Designing a minibinder against a nuclear transport factor 2 family protein

The target is a nuclear transport factor 2 family protein from Paraglaciecola.

Target sequence: MNSTHTIEQVMVVLESYFDGLYHADSNILAPLFHSDARYVNTVAGDYMNYSMSEYLSTVKERKSPASLAQSRCDNVISIEIDGESMCFAKLSMMMLGREYLDYLTLIFSDGRWQIVSKVFSYKAIKGGL

Starting binder sequence: MAERVRAIVSIFVMVGRRFYNVNRQVVPVDFVSPDRGSVRVVQPRVEFDVEDAFAIIRTPRGIRVYEVVEVDWESDDVATLRIRRERR

This is the structural model for those sequences.
């Protein structure tokens, strides 16, 4: 097992994550997350620390960037891999007038890479309202 | 057999345990086989060890990671990358 195979597995998860967010599709997102995962919004005045069921409920209720015909803008900034058990990924994306910075921690569990922590911040895009 | 596929190509450079995305663009990839090919990219000319560079290529068929084995600079910001992936 080499690092290119592991990167490939992680990238499949991260690209699915971007797809799930762009479409606001909880069916795409749910299997990417470990059942014990935490969702944490760090923005002052908007702090959230949600379970997976709470997070997925919010996804079901939001308008998707796709439904508003927004251009897709997402990127993997960096991935740090520790052997075959732990990975840290920094992601950026622009959706619904905000620029997000997502810090994801993934673990290898039950034969697949799963997100156990989503901690993020955002700021408004100037001119994006 | 040779095939030209339009793909999302992300170039990563490894530093220690961390992979940094230095380029992401939609370009044609010229495959000599499923495991070998080349891609012409627009990126700032940088000195990097090809052993530390990878191409992550997303096509309709899936996502595959290739090692960058050679970099041929055409100008200060255009390069042709030769890519390879070991079979499993």
């Amino acid at each position: 097992m080499n690092s290119t195979h592991t990167i490939e597995q992680v990238m499949v998860v991260l690209e699915s994550y971007f797809d799930g967010l762009y479409h606001a599709d909880s069916n795409i997102l749910a299997p990417l997350f470990h059942s014990d995962a935490r969702y944490v919004n760090t923005v002052a005045g908007d702090y959230m620390n949600y379970s997976m069921s709470e997070y997925l409920s919010t996804v079901k209720e939001r308008k998707s960037p796709a439904s508003l015909a927004q251009s897709r803008c997402d990127n993997v900034i960096s991935i740090e891999i520790d052997g075959e058990s732990m990975c840290f990924a920094k992601l950026s994306m622009m959706m619904l007038g905000r620029e997000y910075l997502d810090y994801l921690t993934l673990i290898f569990s039950d034969g697949r890479w799963q997100i156990v922590s989503k901690v993020f911040s955002y700021k408004a895009i100037k001119g994006g309202l | 057999m040779a095939e030209r596929v339009r793909a999302i190509v992300s170039i990563f450079v490894m530093v220690g345990r961390r992979f940094y995305n230095v380029n992401r663009q939609v370009v044609p990839v010229d495959f000599v086989s499923p495991d070998r090919g080349s891609v012409r990219v627009v990126q700032p000319r940088v000195e990097f060890d090809v052993e530390d560079a990878f191409a992550i290529i997303r096509t309709p068929r899936g996502i595959r990671v290739y090692e960058v084995v050679e970099v041929d600079w055409e100008s200060d910001d255009v390069a042709t990358l030769r890519i390879r992936r070991e079979r499993r």

All structures here are computed, and the effect of each mutation is inferred from how a prediction rates the interface, not from measurement.

The first trial, R17Y/I63Y, ranks worse than the starting design, which remains the baseline. In a binder loop, Tyr17 hydrogen bonds to the target's Glu80 but gives up the arginine's salt bridges to Glu80 and Asp82 and its backbone bond to Ile81. On strand 5, Tyr63 reaches the target's Asp74 but leaves Val12. Lost charge pairing or extra bulk could be responsible.

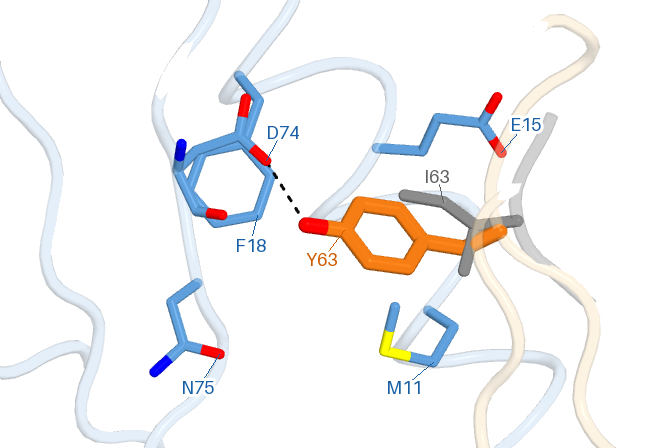
I63Y, with the old binder laid onto the new pose, showing the old side chain in gray, the new in orange, and the target's Met11, Glu15, Phe18, Asp74 and Asn75 in blue. Throughout, dashed lines are the polar contacts of just the one model drawn; the discussion ignores those that don't recur across predictions.

Next, M14R/R58K is predicted to be advantageous and becomes the baseline. Met14, on strand 1, had no steady contact, and the arginine only grazes the target's Ser3. On strand 4, Lys58 keeps the salt bridge to the target's Glu15, loses that to Asp19 in this model, and still sits near the like-charged Arg72. The contacts do not explain the gain.

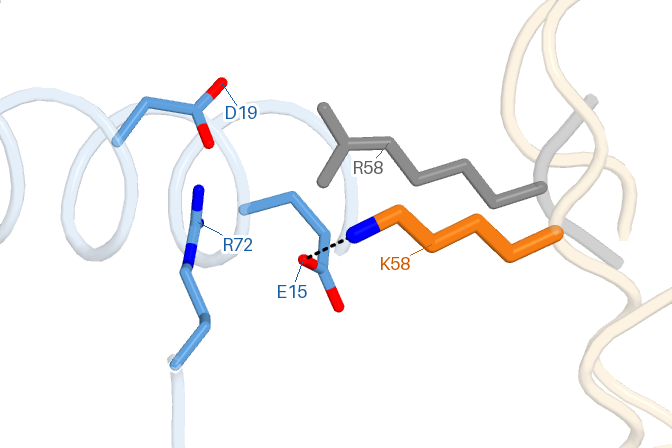
R58K beside the target's Glu15, Asp19 and Arg72.

F19T ranks far worse. Position 19 is on strand 2, which pairs with a target strand, and threonine preserves its backbone hydrogen bond to Ile79. What disappears is the phenyl ring's contact with the target's Ile7 and Ile81. As this is a lone mutation, it suggests that strand pairing is not enough without a hydrophobic side chain reaching across to the target helix.

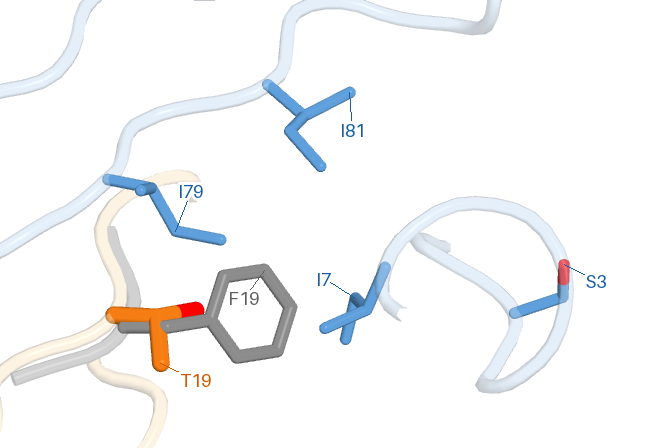
F19T with the target's Ser3, Ile7, Ile79 and Ile81.

The pair R17W/I63D is predicted to be severely damaging. Trp17 merely brushes the target's Glu80, with the arginine's salt bridges and backbone bond gone. Asp63 still touches the target's Met11 but brings a negative charge up to Glu15, and the binder's Lys58 loses its bridge to that glutamate. Both mutations plausibly suit this acidic surface poorly, and I cannot separate them.

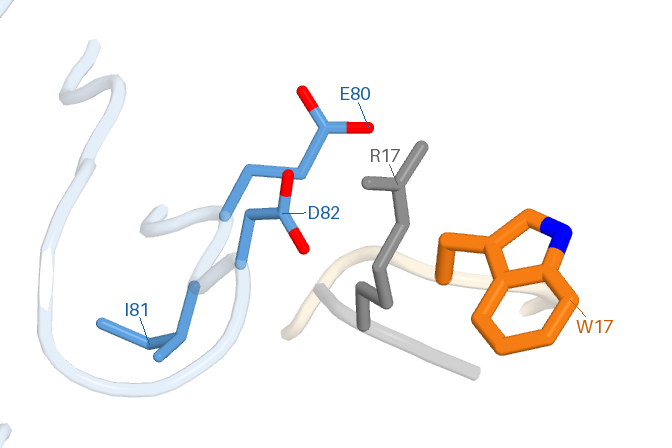
R17W near the target's Glu80, Ile81 and Asp82.

With Y20R/I56V the design ranks better, and both mutations are carried forward. Tyr20, on strand 2, lay against the target's Ser78, whereas the arginine only skims Ile77 and Ser78. Val56, on strand 4, meets the target's Met11 as isoleucine did. The binder's Phe12 now reaches Met11 too, and Phe19 trades Ile81 for Ile79. This repacking may help, but the source of the gain is unclear.

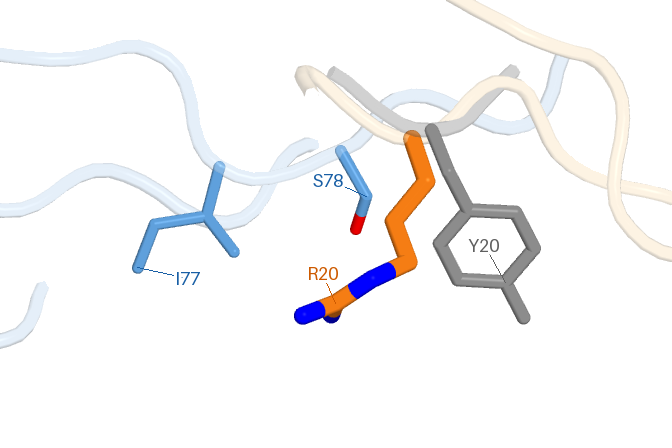
Y20R alongside the target's Ile77 and Ser78.

I63H/R64Y ranks worse than this new baseline. His63 stays against the target's Glu15 but loses Val12, while its neighbor at 64 hardly meets Glu8 as either arginine or tyrosine. The salt bridges from the binder's Arg24 to Glu15 and Asp74 also go. I suspect the histidine, a polar ring replacing an aliphatic side chain against the helix.

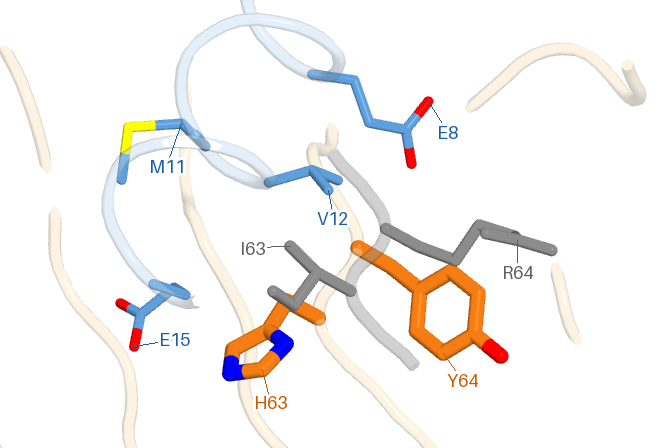
I63H/R64Y facing the target's Glu8, Met11, Val12 and Glu15.

For F12W/V65Y, the prediction is strongly damaging. On strand 1, Trp12 keeps the target's Met11 and Val76 and adds Ile79. On strand 5, Tyr65 loses Ile7 and the backbone hydrogen bond that Val65 made to the target's Glu8. Two larger side chains may hold the binder's sheet away from the helix, though either could be the main cause.

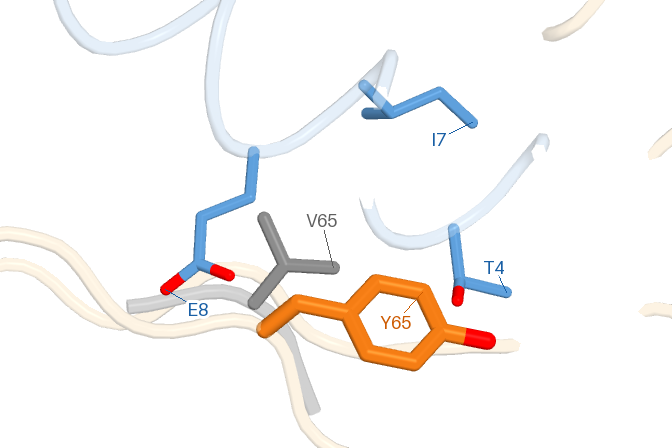
V65Y with the target's Thr4, Ile7 and Glu8.

The trial N21A/V65L ranks far worse. Asn21, on strand 2, hydrogen bonded to the target's Asn75 and the backbone of Val76. Alanine cannot, although it touches Val76 and keeps the backbone pairing with Ile77. Leu65 retains valine's contacts with the target's Thr4, Ile7 and Glu8. The missing polar bonds are the visible loss, but leucine's extra bulk could also matter.

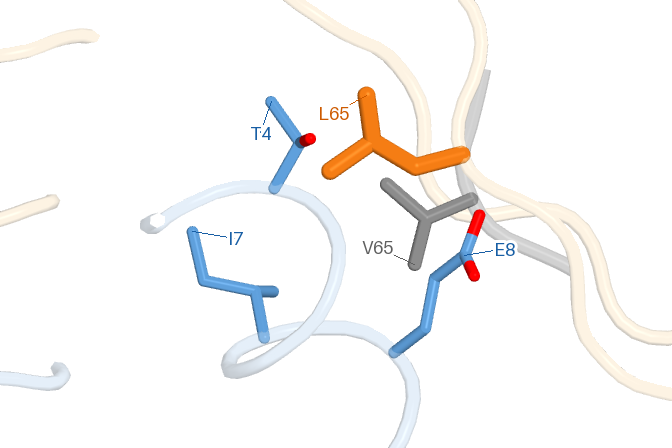
V65L against the target's Thr4, Ile7 and Glu8.

N21L/K58H is predicted to be damaging. Leu21 lies along the target's Asn75, Val76 and Ile77 without the asparagine's side-chain hydrogen bonds. His58, probably mostly neutral, touches the target's Glu15 but gives up the salt bridges that Lys58 makes to Glu15 and Asp19 in the current baseline. Either loss could account for the drop.

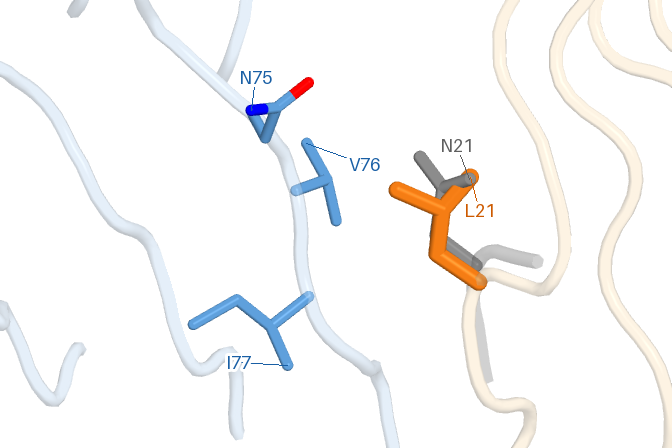
N21L next to the target's Asn75, Val76 and Ile77.

Introducing F19P/E67A makes the design rank far worse. Pro19 keeps contact and a backbone bond with the target's Ile79 but cannot reach Ile7, and proline generally fits a paired strand badly. Glu67, on strand 5, was only marginally in touch with the target's Thr4, so its loss looks minor. Given F19T, the proline is the likelier cause.

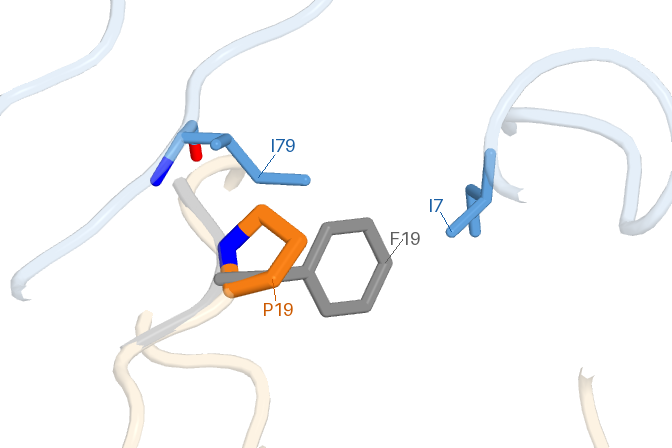
F19P with the target's Ile7 and Ile79.

The single mutation I63V is predicted to be advantageous and joins the baseline. In the preceding baseline, Ile63 touched the target's Val12 and Glu15. Valine keeps those and also meets Met11, while the binder's Arg88 regains contact with His5. Removing one carbon probably lets this hydrophobic, strand-favoring residue sit more snugly against the helix.

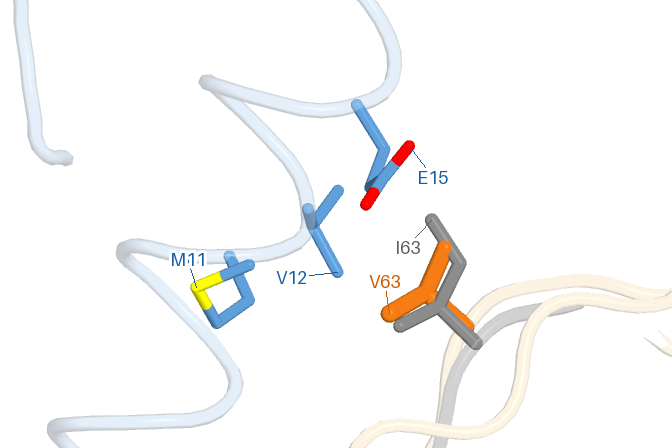
I63V against the target's Met11, Val12 and Glu15.

R18Y/R64Q ranks about level, so the baseline stays. On strand 2, Tyr18 rests on the target's Ser78 and Glu80 and removes a positive charge near the target's Lys90. Gln64, like the arginine before it, scarcely reaches Glu8. Neither position seems to need its charge.

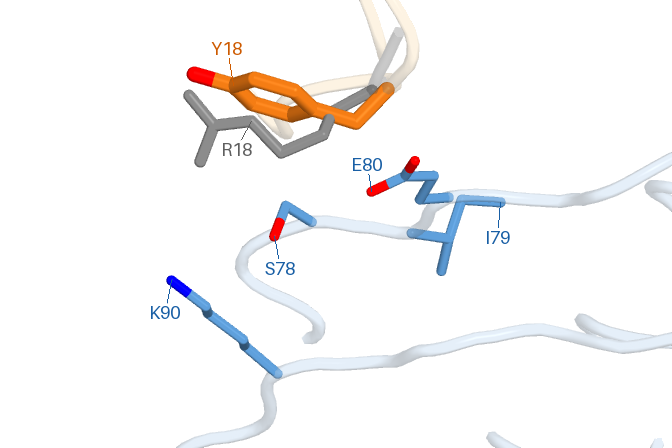
R18Y among the target's Ser78, Ile79, Glu80 and Lys90.

On its own, F19V ranks worse. Val19 maintains the backbone bond and side-chain contact with the target's Ile79 but falls short of Ile7. Threonine and proline missed that same residue, so being hydrophobic appears insufficient here unless the side chain is also long enough.

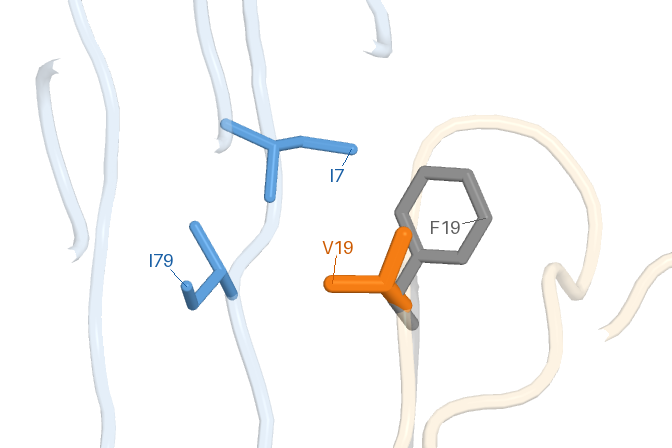
F19V with the target's Ile7 and Ile79.

N21M/V63K is predicted to be very damaging. Met21 touches the target's Asn75 but lacks the asparagine's side-chain hydrogen bonds. Lys63 forms a salt bridge with the target's Glu15 while abandoning Met11 and Val12, and the binder's Arg24 loses its bridges to Glu15 and Asp74. The new ion pair seems a poor exchange, though the methionine may share the blame.

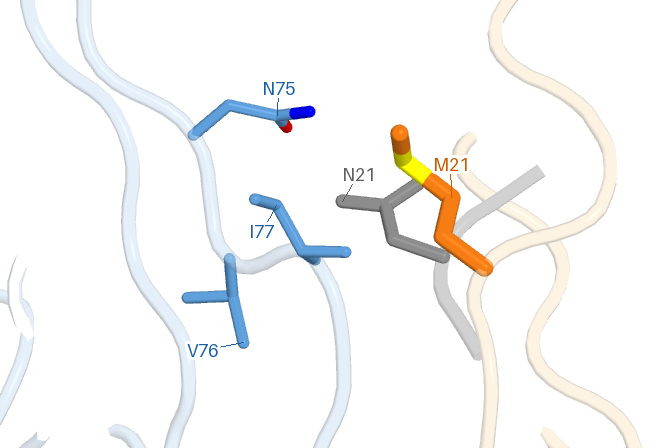
N21M beside the target's Asn75, Val76 and Ile77.

The combination N21L/V65A is predicted to be tolerated, with no real change in rank, and is not kept. The pose shifts, and Leu21 now pairs its backbone with the target's Ile79 instead of Ile77. Ala65 loses Ile7 but keeps its backbone bond to Glu8, while the binder's Phe12 moves onto Ile7, Ile79 and Ile81. Asn21 can thus be replaced in the model, though here in a different arrangement.

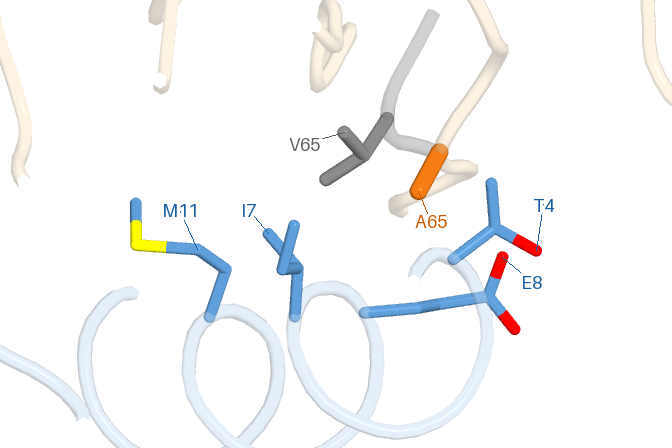
V65A with the target's Thr4, Ile7, Glu8 and Met11.

F19L/R20V leaves the ranking essentially unchanged and is not carried forward. Leu19 reaches the target's Ile7 and Ile79, as phenylalanine does, and keeps the backbone bond. Val20 is as peripheral to the target's Ile77 and Ser78 as the arginine was. Position 19 therefore seems to need hydrophobic reach more than an aromatic ring.

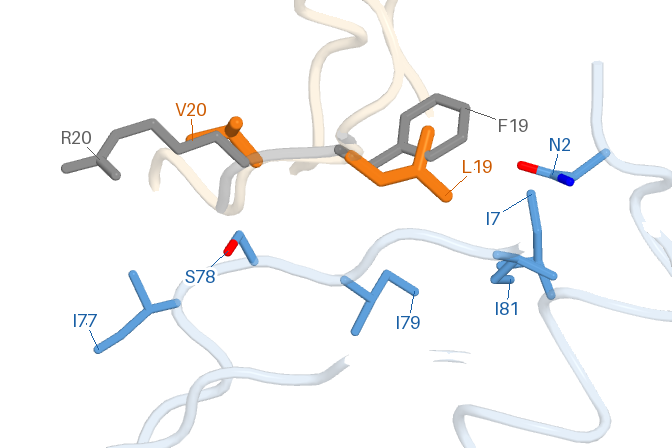
F19L/R20V with the target's Asn2, Ile7, Ile77, Ser78, Ile79 and Ile81.

R18Y/R24Y is predicted to be tolerated, and the baseline stands. Tyr18 again lies over the target's Ser78 and Glu80. Farther along strand 2, Tyr24 keeps contact with the target's Asn75 but forfeits the salt bridges to Glu15 and Asp74. The binder's Phe19 also loses Ile7 and Ile79, while Phe54 and Val65 gain Met11. The new contacts may compensate, but this warns against pinning an outcome on any one lost interaction.

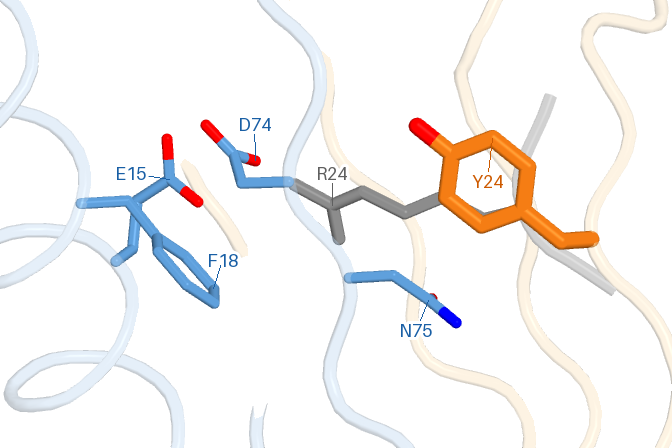
R24Y near the target's Glu15, Phe18, Asp74 and Asn75.

With F54V/V65A, the design ranks better and the pair is kept. Phe54, on strand 4, leaned on the target's Ile7, whereas valine only grazes Thr4 and Ile7. Ala65 drops those residues but holds its contact and backbone bond with Glu8. Meanwhile the binder's Phe12 gains Ile79, and Arg17 recovers its backbone bond to Ile81. Smaller side chains may let the sheet settle closer, though neither mutation was tested alone.

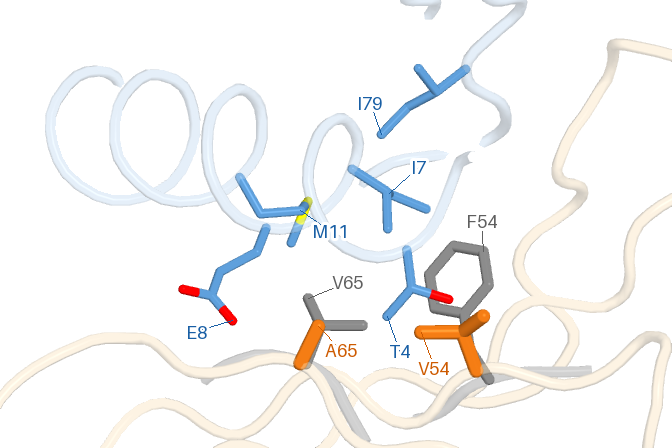
F54V/V65A with the target's Thr4, Ile7, Glu8, Met11 and Ile79.

This is the best design of the run, carrying M14R/Y20R/F54V/I56V/R58K/I63V/V65A. It ranks far better than the start, and its interface is predicted with confidence.

Final binder sequence: MAERVRAIVSIFVRVGRRFRNVNRQVVPVDFVSPDRGSVRVVQPRVEFDVEDAVAVIKTPRGVRAYEVVEVDWESDDVATLRIRRERR

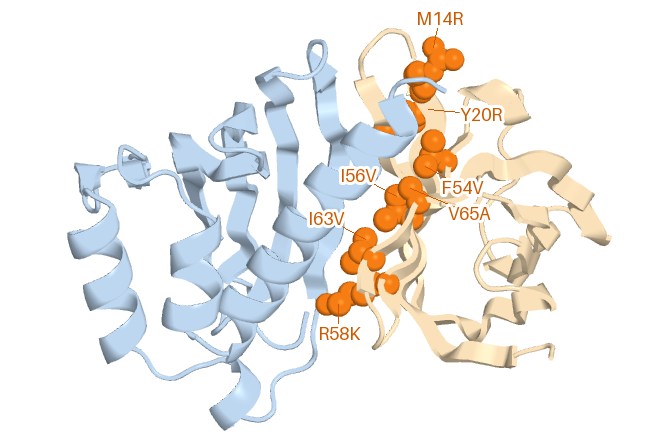
The whole final complex, with the target pale blue, the binder pale orange and the side chains that differ from the start as orange spheres.

The predictions favor a binder that pairs its backbone with the target's Ile77, Ile79 and Ile81, through positions 21, 19 and 17, and covers the hydrophobic surface between that strand and the first helix. Phe12 spans the target's Ile7, Met11, Val76 and Ile79. Position 19 wants a large hydrophobic residue, phenylalanine or apparently leucine, and threonine, valine and proline are best avoided. Asparagine is the safest choice at 21, where it hydrogen bonds to the target's Asn75 and Val76.

Against the helix, the predictions favor small aliphatic side chains: valine at 54, 56 and 63, and alanine at 65 with its backbone bond to the target's Glu8. Only I63V was shown to help in isolation. Every design with an aromatic or charged residue at 63, or something larger than valine at 65, ranks worse, although each carried a second mutation.

Around this core, the target's acidic residues are best met by positive charge, with the binder's Arg17 at Glu80, Lys58 at Glu15 and Asp19, and Arg85 at Glu8. Arg24 bridges Glu15 and Asp74 but appears replaceable, as do the residues at binder positions 18, 20 and 64. The predictions argue for keeping charges at the rim and keeping both charge and excess bulk off the face that meets the helix.